A phenylalanine sits in the middle of a long, leucine-rich helical face on the DASH complex subunit DAD2 from Agaricomycetes. That face is the target for a 94-residue, two-helix minibinder. The structures here are models, and every call on binding is a prediction computed from them, with nothing measured.

Target: MSQPHATSATQVKDRQYAHLSASLIRLSHSIGQTADLFAALQVDLDAMRLLAGWHASQFMSVGAATTEEIIQAAEDKEDKDSE

Starting binder: SKKKKKKKEEEEEEEEIKKALKELLKAVTELEKKVVEAFEAAKEAVKEAEEEEEEPSEETKKRFKELIKILDEWEENNLKDFEEVKKHLKELIN

In silico complex, binder last:
């Protein structure tokens, strides 16, 4: 009869470390997912400000220039050149 | 004696492992605090955006309420994951 209490204590610690590792992996994934959602939230808030007319004076002067630059960049497509 | 020296070395190794686990618990707790602060900042940003609307449509008001609700749900889920990590750390320390 081997020493079952010594083996049992080792098995308990191995399971406890496995539980810790799994919970850390879940936490890491949740934090990463939250960071991605915060980035999406920032984009949504910026879009809502533009559509709702937040800072209308600032939008009329800056937004018009930015929109025109985006349209020009999309039509040029020169940045897609290989080599 | 040889047995006495080996037992002392095992006790010292176990104490070093517990010290590392306590340091990890401290780091996890501090990270949890930063995550809570980040959610509070995100909710404040949503509320400030809502207050800057002079005459928001009913759809816009509904969207702001849904954003706050989503943020509260995400925070709760994150805090549950922190609680599980802290629980397992405390079991290993004690």
């Amino acid at each position: 009869m081997s020493q079952p209490h010594a083996t049992s204590a080792t098995q308990v610690k191995d399971r406890q470390y496995a539980h810790l590792s799994a919970s850390l992996i879940r936490l890491s994934h949740s934090i990463g997912q939250t960071a991605d959602l915060f980035a999406a939230l920032q984009v949504d808030l910026d879009a809502m400000r533009l559509l709702a007319g937040w800072h209308a004076s600032q939008f009329m002067s800056v937004g018009a220039a930015t929109t025109e630059e985006i349209i020009q960049a999309a039509e040029d497509k020169e940045d897609k050149d290989s080599e | 004696s040889k047995k006495k020296k080996k037992k002392k070395e095992e006790e010292e190794e176990e104490e070093e492992i517990k010290k590392a686990l306590k340091e990890l618990l401290k780091a996890v707790t501090e990270l949890e605090k930063k995550v809570v602060e980040a959610f509070e900042a995100a909710k404040e940003a949503v509320k400030e955006a809502e207050e800057e609307e002079e005459e928001p449509s009913e759809e816009t008001k509904k969207r702001f309420k849904e954003l706050i609700k989503i943020l509260d749900e995400w925070e709760e889920n994150n805090l549950k994951d922190f609680e599980e990590v802290k629980k397992h750390l405390k079991e290993l320390i004690n």

In the starting model, binder A38, F39, A42 and L71 surround that phenylalanine, target F38. The binder's second helix runs along the site from target M48 to target Q16. Swaps always refer to the binder, and target residues are marked as such.

The first mutant carries A49T and E53N. Relative to the starting design, the pair makes the predicted interaction stronger. A49 only grazes target L45 and W54, whereas T49 packs against target L45 and M48 and hydrogen-bonds to target R49. Threonine offers both a methyl and a hydroxyl, which suits this mixed patch. N53 gives up the packing of E53 on target W54. The threonine looks the likelier source of the gain, though it is not tested alone. Both swaps enter the running best.

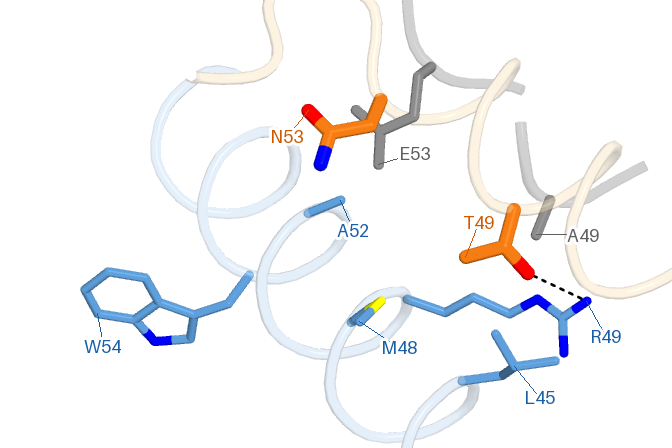
A49T and E53N near target L45, M48, R49 and W54, with old side chains gray, new ones orange and target residues blue. Here and below, any dashes link polar atoms that lie close in one sampled model; the text counts only contacts that most of the models share.

The L21Y/A42L mutant is built from the running best. It is predicted to be much the weaker binder, and the model cannot place it reliably. Beforehand, L21 brushes target Y17 and L20, and A42 lies against target F38. Both swaps add bulk, so crowding is plausible, but there are no trustworthy new contacts to confirm it.

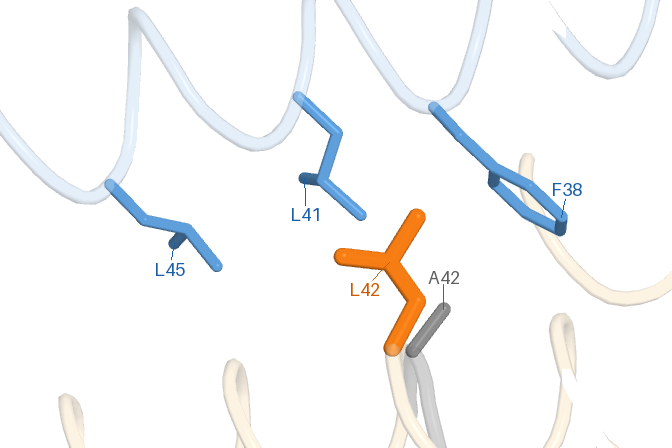
A42L, laid onto the earlier pose, beside target F38, L41 and L45.

For E52K with L67Q, the computed verdict is beneficial. Position 52 trades a salt bridge with target R49 for a faint touch on target A52. Q67 packs on target L41 as the leucine does, while bringing a polar tip. These contacts do not explain the gain. The mutant becomes the running best.

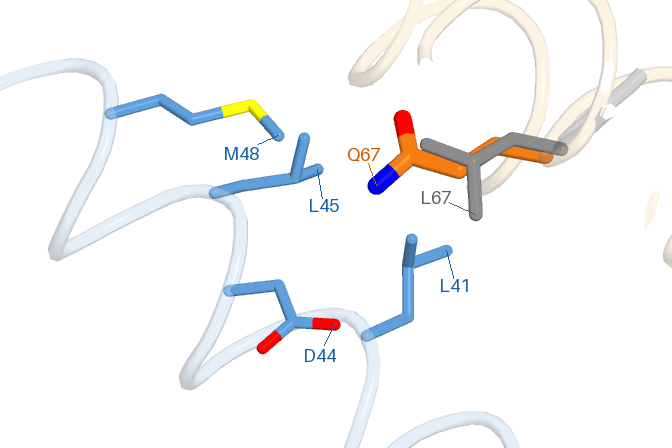
L67Q among target L41, D44, L45 and M48.

Relative to the running best, F64Y with D81I leaves the predicted interaction about as strong. Either ring at 64 rests on target M48. I81 keeps the packing on target R26 and L27 but cannot make the aspartate's hydrogen bond to target S30. Binder N78 picks up a bond to that serine, perhaps compensating. Neither swap is kept.

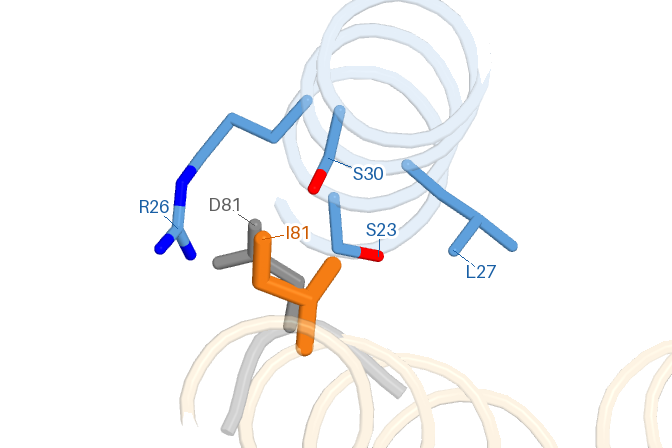
D81I beside target S23, R26, L27 and S30.

The R63F/L92Q mutant comes out as a far weaker binder in the model. F63 still packs on target M48, but lacks the charge that pairs R63 with target D44 in the starting design. L92 covers target Q16, Y17 and L20; Q92 hydrogen-bonds to the glutamine and stays on the tyrosine, but lets go of the leucine. Lost charge, lost hydrophobic cover or both could be responsible.

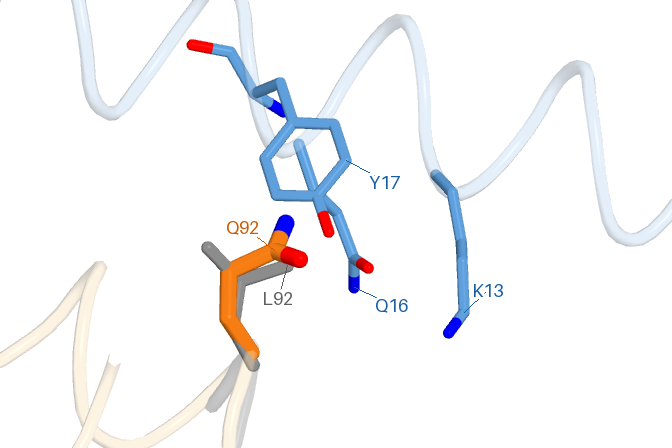
L92Q near target K13, Q16 and Y17, with the old binder laid onto the new pose.

E84M with V85D is judged strongly detrimental to predicted binding, and no dependable pose emerges. In the running best, E84 touches target S23 and forms a salt bridge with target R26, while V85 nestles against target S23, L24 and L27. Burying a carboxylate among leucines is costly and is the likelier problem, although the salt bridge is removed too.

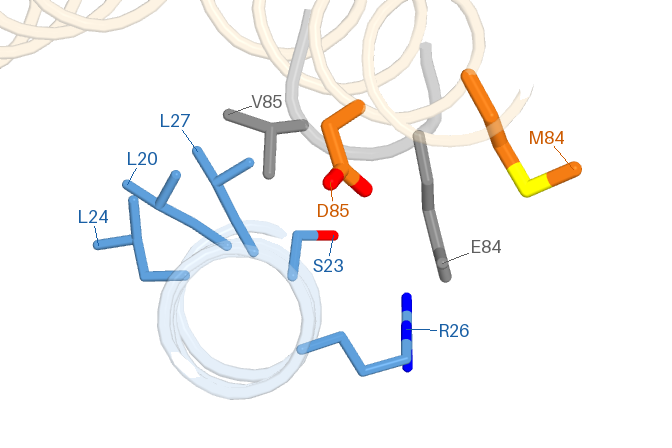
V85D and E84M with target L20, S23, L24, R26 and L27.

Relative to the running best, K52G and W74Y make the modeled interaction stronger. Glycine, like lysine, hardly reaches target A52. Tyrosine lies on the same target Q33, T34 and L37 as tryptophan. A smaller ring with a hydroxyl may suit this partly polar spot, but the unchanged contacts leave the cause open. Both swaps carry forward.

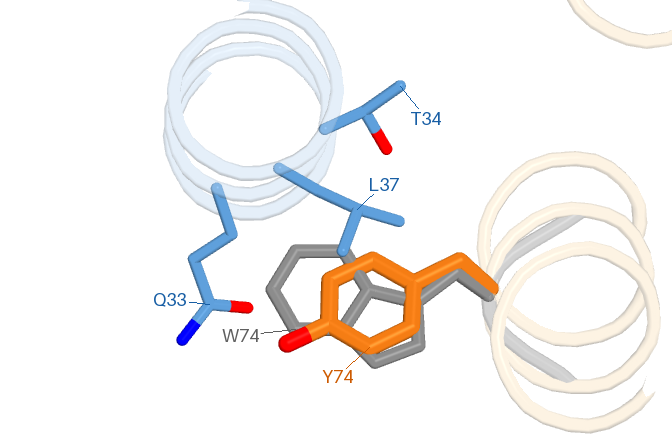
W74Y against target Q33, T34 and L37, with the old binder laid onto the new pose.

The K5P/L71I mutant is predicted to bind about as well as the running best. Position 5 stays off the target either way. L71 packs on target F38 and L41, while the β-branched I71 only skims target L37 and L41. The looser contact has no evident cost, and the running best stands.

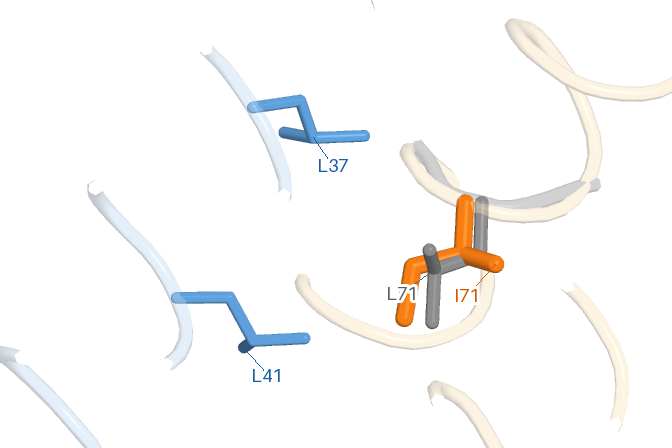
L71I near target L37 and L41, with the old binder laid onto the new pose.

For N77K with N94A, the predicted effect is negligible. Neither asparagine holds a steady contact, nor does A94. The longer K77 reaches target S30 with a hydrogen bond, which may be worth little where water competes for it. The swaps are dropped.

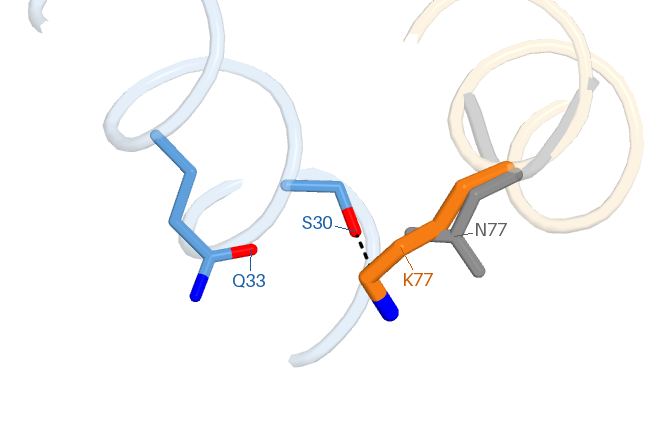
N77K near target S30 and Q33.

Relative to the running best, A41K with N53M makes the computed interaction neither stronger nor weaker. Position 41 has no lasting contact before or after, and position 53 goes from none to a light touch on target A52. Both seem peripheral, and neither swap is retained.

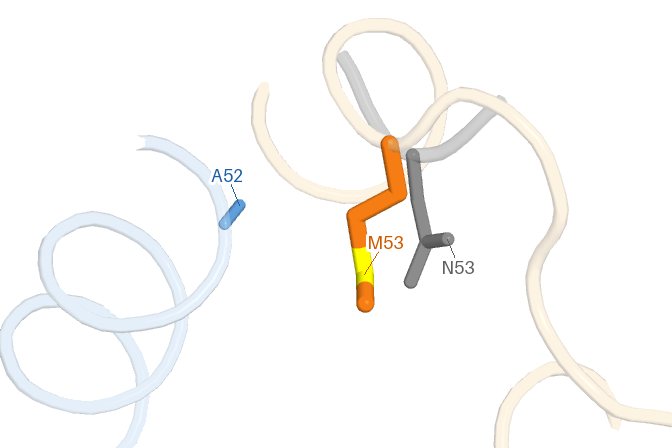
N53M beside target A52.

The A45E/L71I mutant is a predicted match for the running best. A45 grazes target L45 and R49; E45 adds a graze of target Q42 but forms no salt bridge with the arginine. I71 here holds target L41 and again loses target F38. The running best is unchanged.

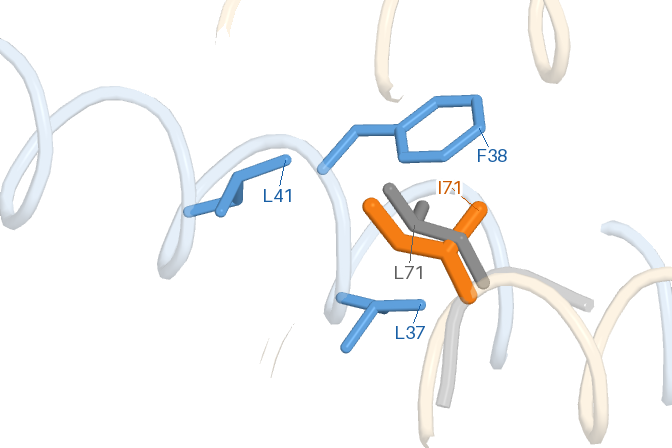
L71I among target L37, F38 and L41.

For F39I with I70W, the computed verdict is heavily detrimental. I39 still meets target T34 and F38, but cannot offer the phenylalanine an aromatic partner. I70 packs on target L37, which the much larger W70 scarcely touches. Either a lost ring contact or an ill-fitting indole could explain the drop.

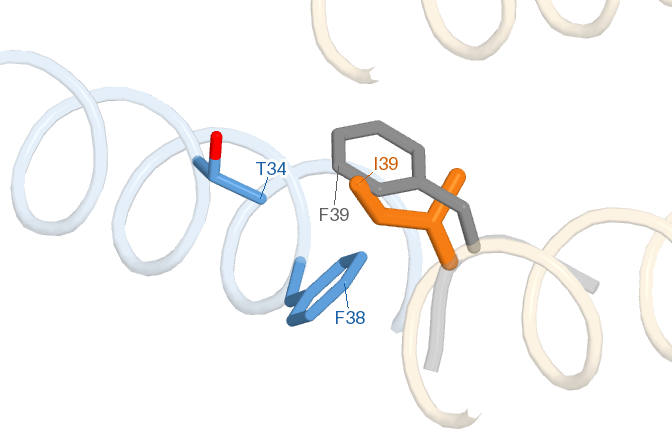
F39I against target T34 and F38.

Relative to the running best, V46Y with D81E makes the predicted interaction weaker. Y46 keeps the valine's contacts with target L41 and L45 and extends to target M48. E81 stays on target L27, exchanging the hydrogen bond to target S30 for a salt bridge with target R26. Elsewhere, binder T49 loses its bond to target R49, binder R63 leaves target M48, and binder L71 leaves target L41. These losses cluster around the tyrosine, suggesting that it displaces its neighbors.

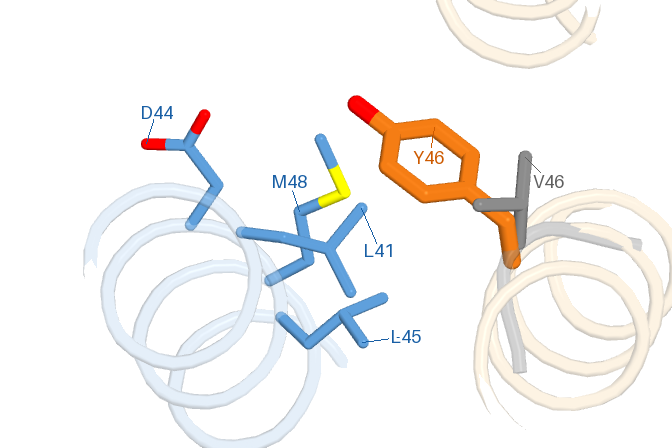
V46Y among target L41, D44, L45 and M48, with the old binder laid onto the new pose.

The E59R/I70V mutant is modeled as neither the stronger nor the weaker binder. The charge reversal at 59 lies clear of the target, and valine, one carbon shorter than isoleucine, still packs on target L37. Neither swap is adopted.

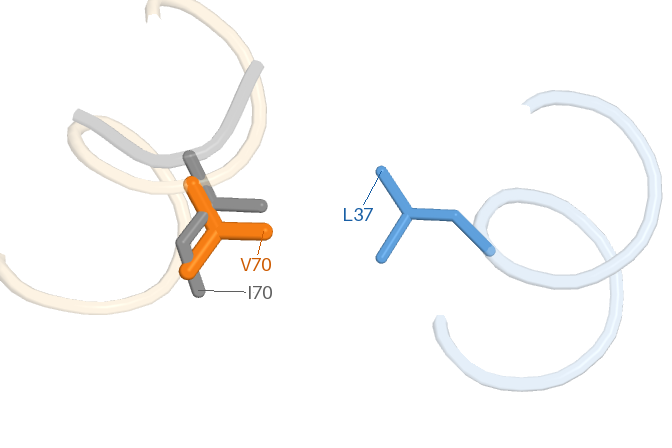
I70V beside target L37.

L71A with E84Y is inconsequential for predicted binding. A71 abandons target F38 and L41 and just brushes target L37. E84 only grazes target S23 in this model, and Y84 grazes both that serine and target R26, while binder D81 gains a salt bridge to the arginine. That bridge could offset some loss, but the isoleucine mutants also suggest that position 71 is forgiving. The running best stays.

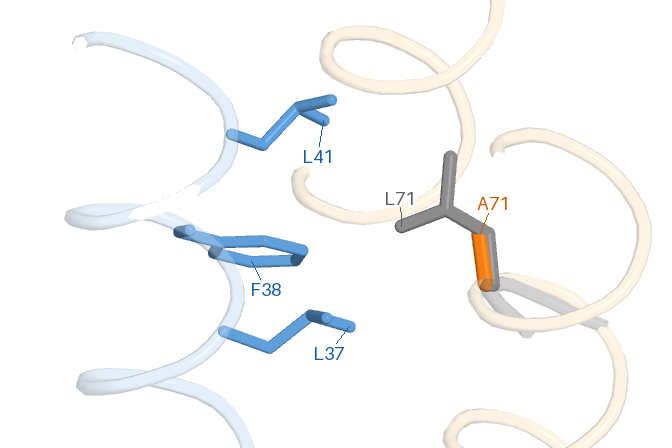
L71A near target L37, F38 and L41.

Relative to the running best, Q67E with I70M leaves predicted binding about level. E67 packs on target L41 as glutamine does, though it puts a negative charge near target D44, with no apparent net penalty. The flexible M70 keeps the isoleucine's contact with target L37. Neither is kept.

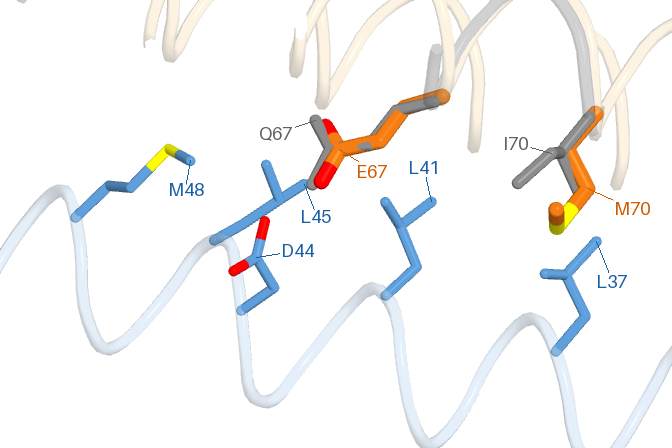
Q67E and I70M with target L37, L41, D44, L45 and M48.

The best design overall is the K52G/W74Y mutant, which also inherits A49T, E53N and L67Q. Its modeled interface is confident, and it is predicted to bind far better than the start.

Final binder: SKKKKKKKEEEEEEEEIKKALKELLKAVTELEKKVVEAFEAAKEAVKETEEGNEEPSEETKKRFKEQIKILDEYEENNLKDFEEVKKHLKELIN

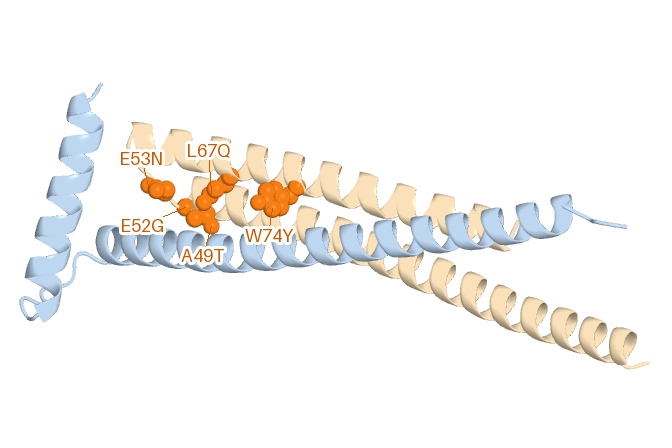
The final complex, target pale blue and binder pale orange, with side chains changed from the start as orange spheres.

The predictions favor a continuous, closely fitted hydrophobic stripe, though the paired swaps make each single preference an inference. Around target F38, that means small binder A38 and A42 beside aromatic F39. Target L41 and L45 take a compact V46, and target L37 takes a modest nonpolar chain at binder 70, whether isoleucine, valine or methionine. Target M48 meets a ring at binder 64. Binder F82, V85, L89 and L92 cover the stretch containing target I31, L27, L24 and L20.

Along the borders, the models favor side chains that combine packing with polarity: binder T49 by target R49, R63 by target D44, Q67 on target L41 and Y74 by target Q33 and T34. Binder N78 and D81 supply hydrogen bonds to target T34 and S30. Binder 71 tolerates smaller residues, and added peripheral contacts bring no predicted gain. The changes to avoid are those found in the mutants predicted to be weaker, chiefly extra bulk at binder 21, 42 or 46, tryptophan at 70, charge or polarity at 85 or 92, and loss of the ring at 39 or the arginine at 63.